Point mutations in a minibinder against MraZ

The target was the transcriptional regulator MraZ from Litoribacter.

Target sequence: MANFLSTFECKLDAKGRLVLPAKFKAALPEVQGGELILNLDKSGCVEIHVANDYQRRIGAKISNLDEFDPKAKALRRVLMARVSEVELDSAGRMLVPKNVLVHAGIDREAVLVGVGRYIEMWSPERFKESQNSLSEEEEAELIAKYLSQ

Starting minibinder: PTREEVRRQIQDFLDGAKDSDLTPDDRFHTFVQARGYEDISPEARAELRRMFLVELRKVMARLAAQ

Predicted complex (target, then binder):
């Protein structure tokens, strides 16, 4: 199972291609498929998942939503509309679709953050804002609440 | 890695990114990340940058001749 760690400031070329850093590429399974999933998160970042891992953990749950419940169908549509597939080319680059760049507010620079099971991709401005979202006191309280023991 | 191995890594990287419009410095930054050279000494980074720019100039000269 992939374990993505570290933070990188990455550049996109004019076509929207981004080279995946070596530490993230080395954490990918060597496996068949090699596809990545981009998921548009409501926070304004983009999540980058290993496709097979995403399907097993999240995709299966979406597929199991009640086909005959109108609200479940609407939820599936909303969630699946946020998902794109991408592949790395032979140079280790992925082409980020324009709608994904618009969602994240990314122009030519992105911050990629390994958060364990997946990678978060942020505009530099939004990443900075996200780092200021917790006070030192809130951080200490949440650490005690979730990470104590 | 040997100097010759590094040169080949640079050539392979540039061959796969011939159509990039990034500046030379941004291409070098991207190469460093693509090959995992983030944690080398400043002296090694400077030498790596010199080697990278030599290879980049060769690629740019070939493209300009087309």
């Amino acid at each position: 199972m992939a374990n993505f760690l570290s933070t990188f400031e990455c550049k996109l070329d004019a076509k929207g291609r981004l080279v995946l850093p070596a530490k993230f590429k080395a954490a990918l399974p060597e496996v068949q498929g090699g596809e990545l999933i981009l998921n548009l998160d409501k926070s304004g970042c983009v999540e980058i998942h290993v496709a097979n891992d995403y399907q097993r953990r999240i995709g299966a749950k979406i597929s199991n939503l009640d086909e005959f419940d109108p609200k479940a169908k609407a939820l599936r549509r909303v969630l699946m509309a946020r998902v794109s597939e991408v592949e790395l080319d032979s140079a280790g680059r992925m082409l980020v679709p324009k709608n994904v760049l618009v969602h994240a507010g990314i122009d030519r620079e992105a911050v990629l953050v390994g958060v364990g099971r997946y990678i978060e991709m942020w505009s530099p401005e939004r990443f900075k804002e996200s780092q200021n979202s917790l006070s030192e006191e809130e951080e200490a309280e949440l650490i005690a609440k979730y990470l104590s023991q | 890695p040997t100097r010759e191995e590094v040169r080949r890594q640079i050539q392979d990287f540039l061959d796969g990114a011939k159509d990039s419009d990034l500046t030379p410095d941004d291409r070098f930054h991207t190469f460093v990340q693509a090959r995992g050279y983030e944690d080398i000494s400043p002296e090694a980074r400077a030498e790596l940058r010199r080697m990278f720019l030599v290879e980049l100039r060769k690629v740019m000269a070939r493209l300009a001749a087309q």

All structures and binding effects here were computed, not measured, and may be mistaken.

Design 1. The binder received D21E and D39N. In the starting design, the initial reference, loop residue D21 lay against target A14, hydrogen-bonded to its backbone and formed a salt bridge with target R108, while D39 paired with target K23. The design ranked lower and could not be placed reliably on the target. Either the longer acid or the lost charge could have been responsible.

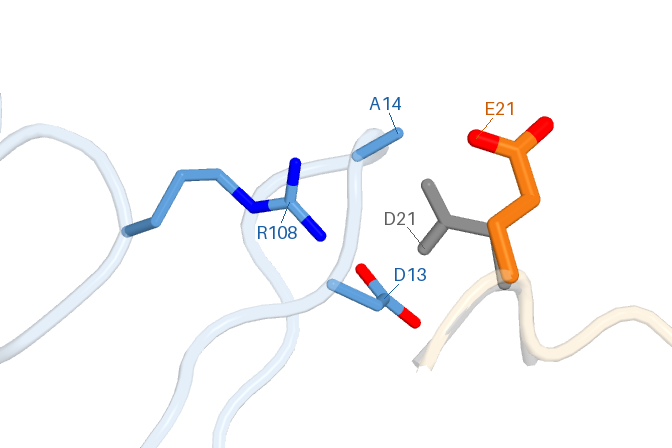
D21E near target D13, A14 and R108, with the old side chain gray, the new one orange and target residues blue. In every panel, a dashed line is a polar contact in that particular model; the text follows the consensus of the predictions, so the two can differ.

Design 2. D26F replaced an aspartate in binder helix 2 that rested against target K11 and formed a salt bridge with it. This was predicted to be very harmful, and the binding mode became uncertain. A bulky, neutral ring cannot balance the lysine's charge, which probably explains the loss.

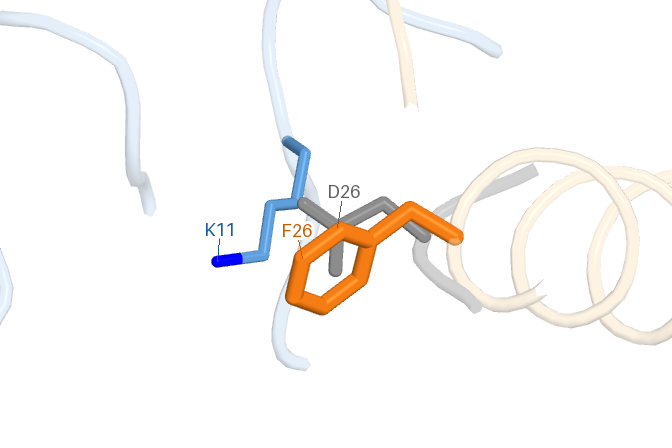
D26F beside target K11.

Design 3. A34I enlarged a helix 2 residue that only grazed target V19 and A22. The design scored far below the reference, with no dependable placement. Light contact need not mean spare room, and branched isoleucine may have crowded the target.

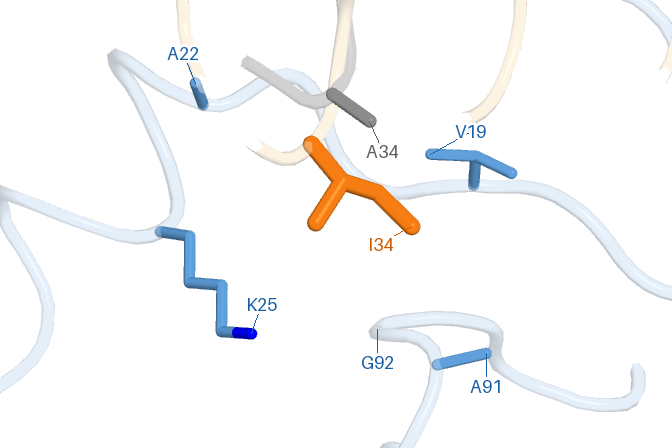
A34I with target V19, A22, K25, A91 and G92.

Design 4. D21E was combined with Q33E. Besides the loop's grip on target A14 and R108, this involved Q33 in helix 2, which touched target F8 and P21 and hydrogen-bonded to the backbones of target E9 and A22. The pair was expected to reduce affinity sharply, and its pose was unresolved. Glutamate lacks the amide's hydrogen-bond donor and brings negative charge near target E9, though D21E may have contributed too.

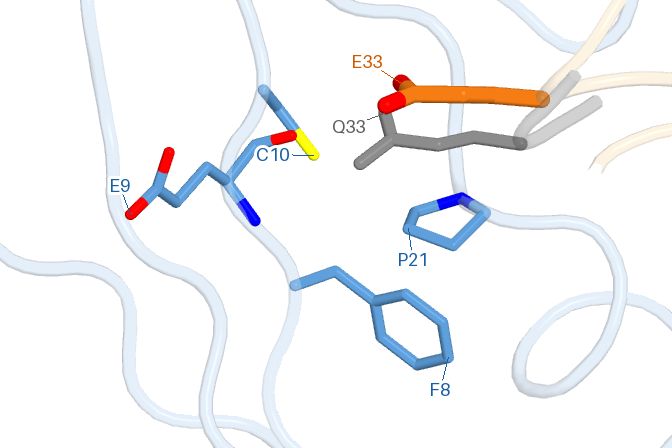
Q33E with target F8, E9, C10 and P21.

Design 5. L22I altered a binder loop residue lying against target K11 and D13. It ranked far lower, and no trustworthy complex emerged. Since the two side chains are isomers, shape seemed to matter: branching nearer the backbone may have disturbed the loop.

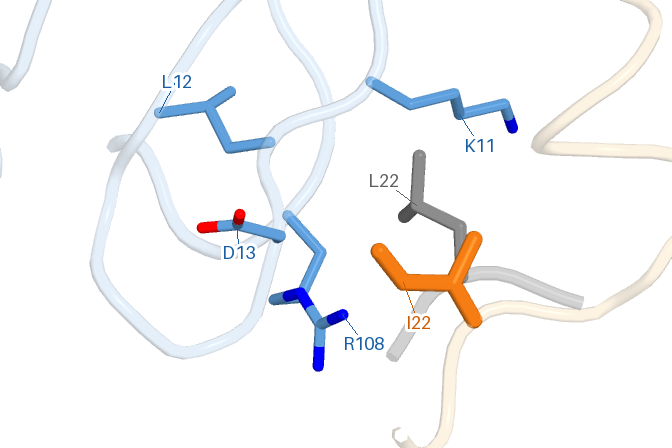
L22I laid onto the reference's pose, with target K11, L12, D13 and R108.

Design 6. L22D changed that same leucine, and G36Y replaced a loop glycine that brushed target A22. Together they were predicted to be strongly harmful, leaving the contacts uncertain. Aspartate could be repelled by target D13, and tyrosine could strain a turn suited to glycine, but neither was tested alone.

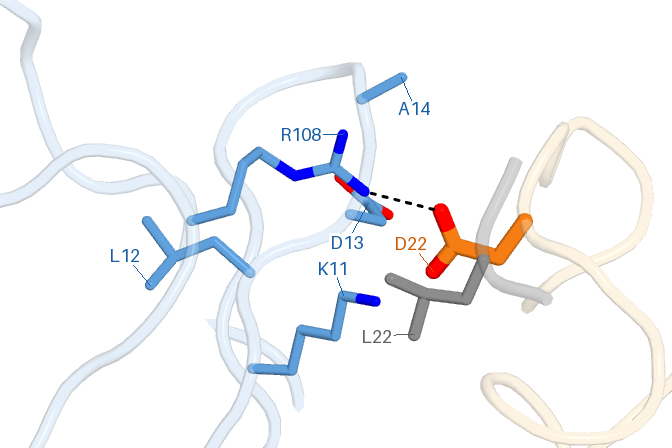
L22D with target K11, L12, D13, A14 and R108.

Design 7. Q33D swapped the amide bonded to the backbone of target E9 for a shorter acid, and G36A added a methyl group near target A22. The result scored far below the reference and had no well-defined position. As in design 4, an acid at 33 was a plausible cause, although losing the glycine could also have mattered.

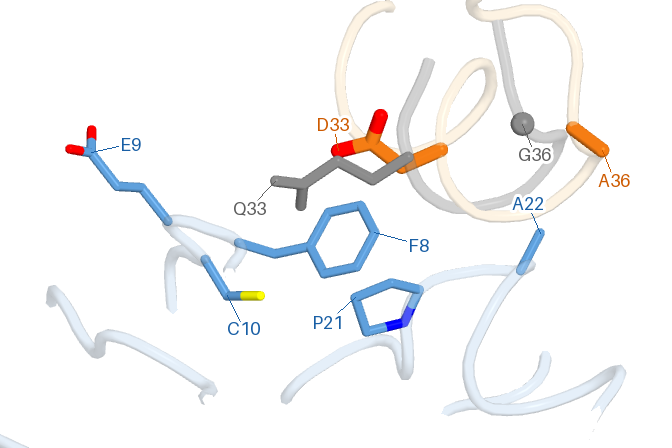
Q33D and G36A with target F8, E9, C10, P21 and A22.

Design 8. D21N and D26F neutralized the binder's partners for target R108 and K11. A large drop in affinity was expected, and the binder could not be positioned with confidence. D26F had done similar damage alone, so this revealed little about asparagine at 21.

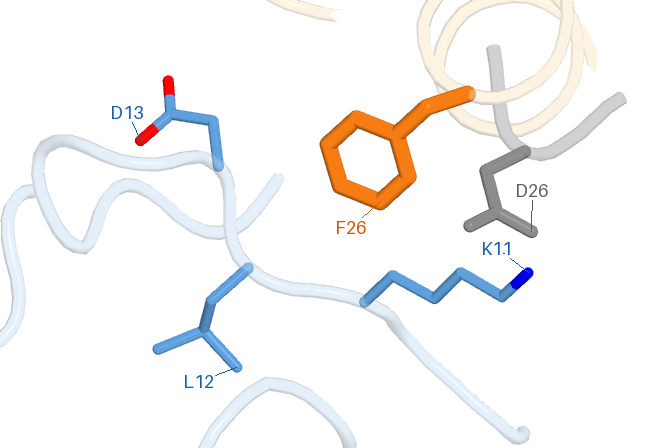
D26F with target K11, L12 and D13.

Design 9. D21M was the sole mutation, at the aspartate that engaged target A14 and R108. It ranked far lower, without a credible binding mode. Methionine offers neither the charge nor the same hydrogen bonding, suggesting that this site depended on a short polar group.

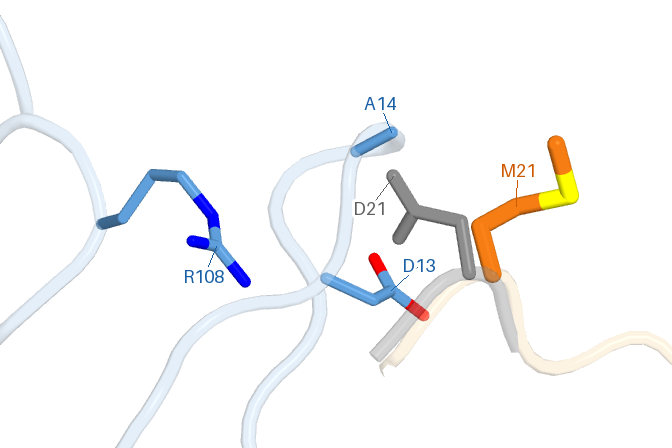
D21M with target D13, A14 and R108.

Design 10. L22F and D26L changed two binder residues that both touched target K11. The combination was predicted to be very harmful, and its placement was unreliable. Added hydrophobic bulk apparently could not substitute for the salt bridge and the leucine's fit, though their shares were unknown.

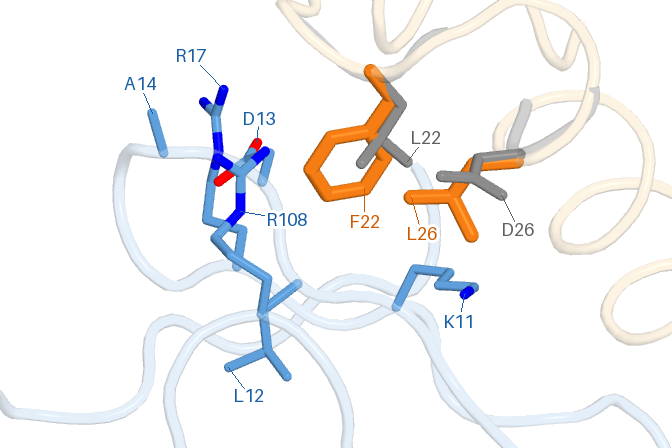
L22F and D26L laid onto the reference's pose, with target K11, L12, D13, A14, R17 and R108.

Design 11. Q33N shortened the amide that touched target F8 and P21 and bonded to target E9 and A22. The design scored above the reference and replaced it. N33 kept both hydrogen bonds and the contact with P21, but no longer reached F8. Binder H29 now also leaned against target E9, while binder G16 lost a backbone hydrogen bond to target R93. The shorter amide may have let helix 2 sit more snugly along the target strand.

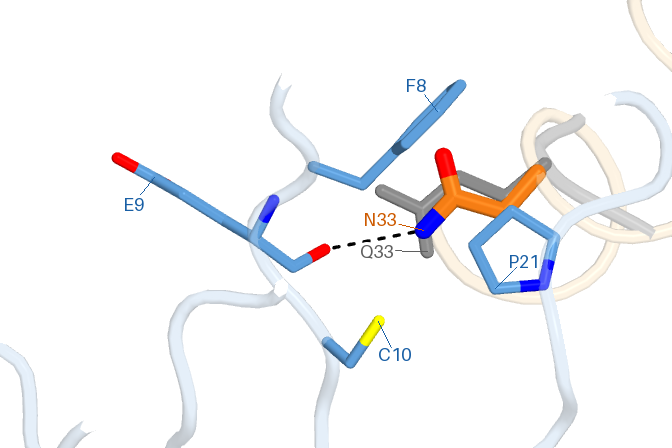
Q33N with target F8, E9, C10 and P21.

Design 12. R57P put proline into binder helix 3, where the arginine had no lasting contact with the target. It was predicted to be helpful, and this became the reference, carrying Q33N and R57P. P57 did not engage the target either, so contacts did not explain the gain. Proline usually disrupts helices, which makes this a poor general rule.

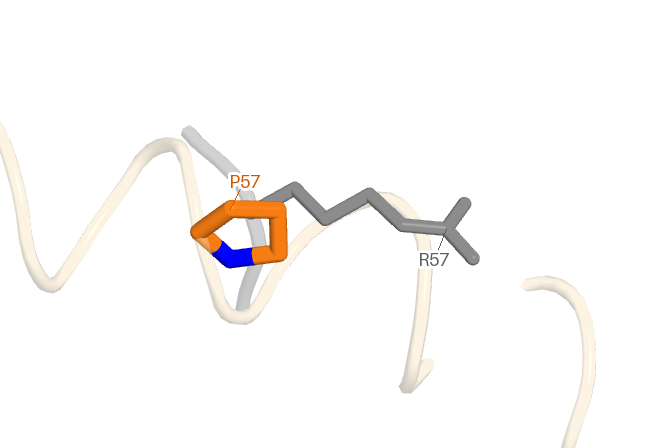
R57P, with no target residue near enough to draw.

Design 13. K18W changed a binder loop residue with no persistent target contact, and N33S replaced the amide that met target E9, P21 and A22. The design ranked far lower. W18 found no partner, and S33 kept only the backbone-to-backbone bond with A22. Serine was probably too short to reach E9 and P21, although an effect of the tryptophan could not be excluded.

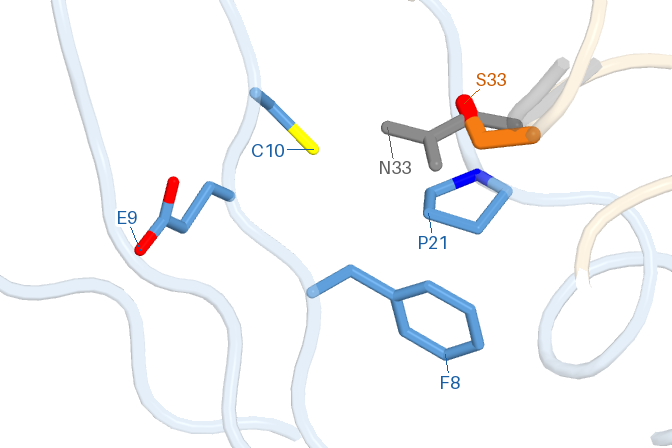
N33S with target F8, E9, C10 and P21.

Design 14. A17V enlarged a helix 1 residue that just reached target R93, and V59F changed a helix 3 residue that made no stable target contact. The pair was expected to enhance affinity, and both joined the reference. V17 now nestled against R93, while F59 stayed off the interface. Better packing against the arginine was a likely contributor, but the two mutations were never separated.

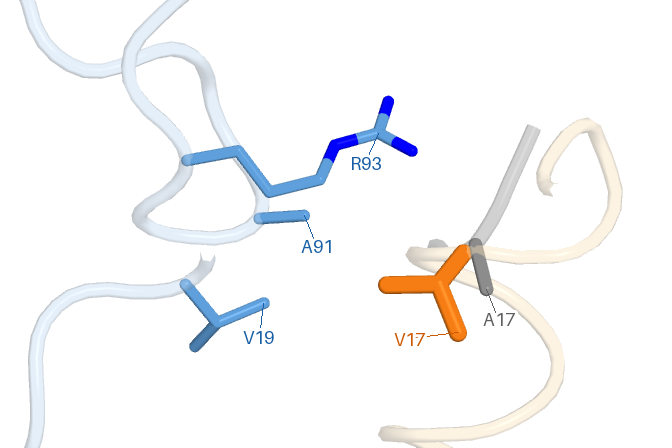
A17V with target V19, A91 and R93.

Design 15. R35K exchanged basic residues at a helix 2 position that skimmed target A22. It was predicted to be harmless but no better, so the reference stayed. Lysine kept the charge and the same faint contact, suggesting little dependence on the arginine.

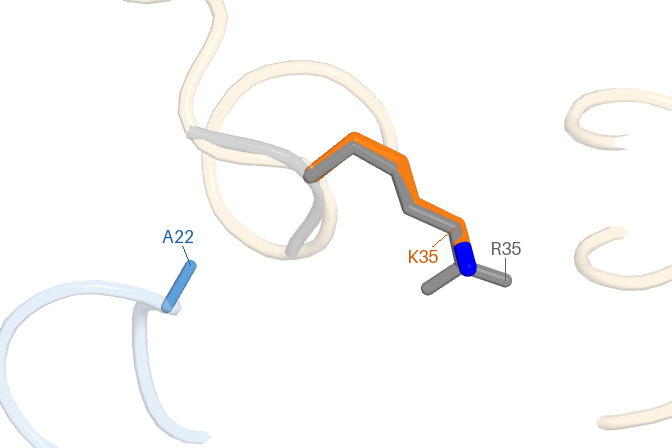
R35K near target A22.

Design 16. A34E put an acid at the alanine that lightly touched target V19 and A22. It scored far below the reference, even though E34 pressed against V19 and formed a salt bridge with target K25. Those contacts did not explain the loss. Taken with A34I, it suggested that this position needed a small side chain.

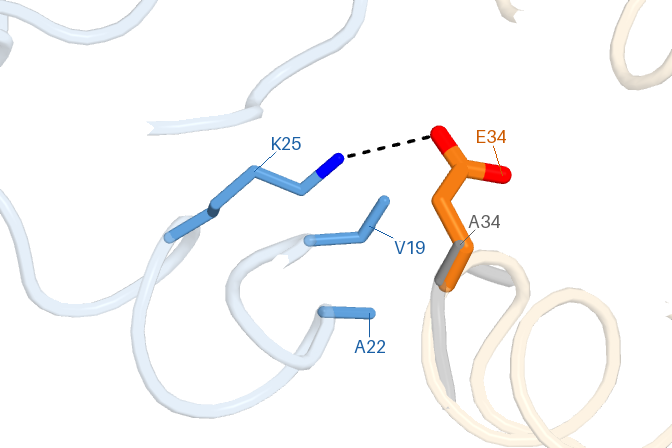
A34E with target V19, A22 and K25.

Design 17. D19E lengthened a binder loop acid that formed salt bridges with target R17 and R93, and D26I removed the acid facing target K11. These were expected to reduce affinity greatly, and the pose was uncertain. Every design that replaced D26 with a hydrophobic residue had lost heavily, so D19E could not be judged separately.

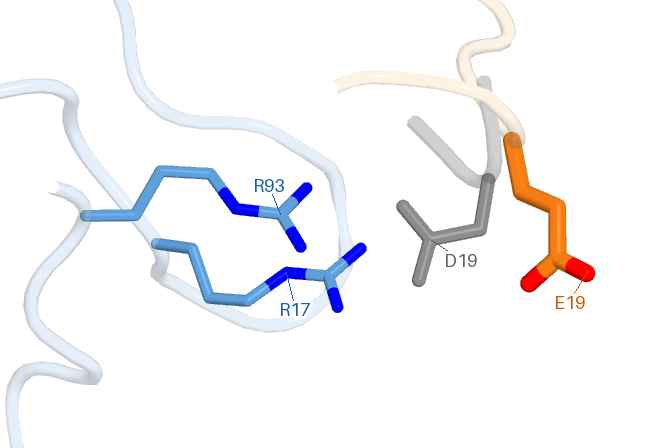
D19E laid onto the reference's pose, with target R17 and R93.

Design 18. R27Y changed a helix 2 residue that did not steadily touch the target, and N33Q restored glutamine beside target E9, P21 and A22. The design ranked lower. Y27 made no lasting contact, Q33 regained target F8, and binder D39 paired with target K23, but binder D21 lost its hold on target A14 and R108. This agreed with the preference for asparagine in design 11, though R27Y may have played a part.

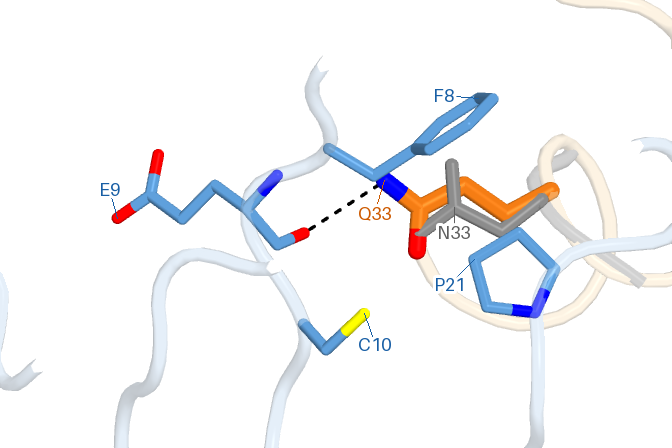
N33Q with target F8, E9, C10 and P21.

Design 19. T2S changed a residue near the binder's N-terminus with no regular target contact, and E38D shortened a loop acid resting on target F8. The design scored about level with the reference and was not kept. S2 stayed clear of the target and D38 still touched F8, so that contact seemed to tolerate either length.

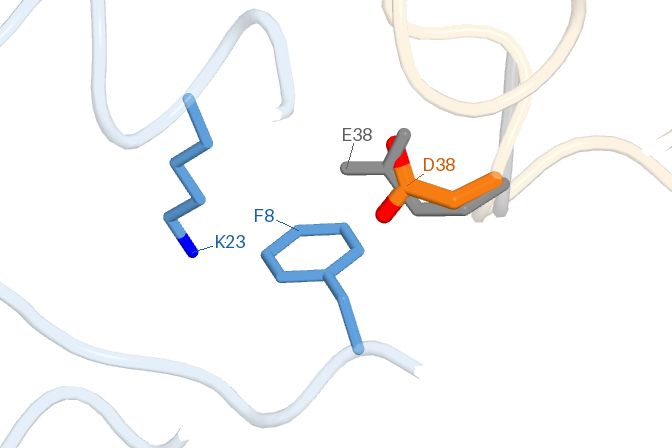
E38D with target F8 and K23.

The best design overall was design 14, carrying A17V, Q33N, R57P and V59F. It ranked far above the start, and its interface was modelled with confidence.

Final sequence: PTREEVRRQIQDFLDGVKDSDLTPDDRFHTFVNARGYEDISPEARAELRRMFLVELPKFMARLAAQ

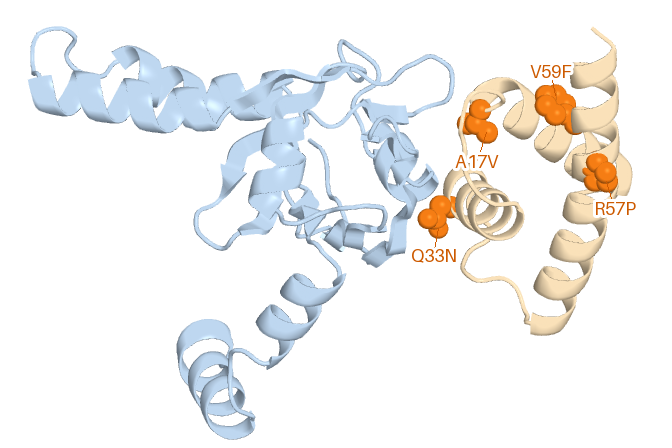
The final complex, with the target pale blue, the binder pale orange and side chains that differ from the start as orange spheres.

The predictions favored a binder that met this target's basic residues with acids: D19 for target R17 and R93, D21 for target R108 and the A14 backbone, and D26 for target K11. D21 was favored despite lying near the like charge of target D13. Around these, binder S20 hydrogen-bonded to target D13 and R93, L22 lay against target D13, and V17 against target R93.

Along helix 2, the predictions favored a short, neutral amide at 33, which bonded with binder H29 to the backbone of target E9 and also met target P21 and A22. Binder T30 covered target V19, and either acid at 38 could rest on target F8. They disfavored hydrophobic replacements for D21 or D26, even a subtle reshaping of L22, and larger residues at 34. Acids or serine at 33 and replacements for G36 also looked unfavorable, though these were tested only alongside other mutations.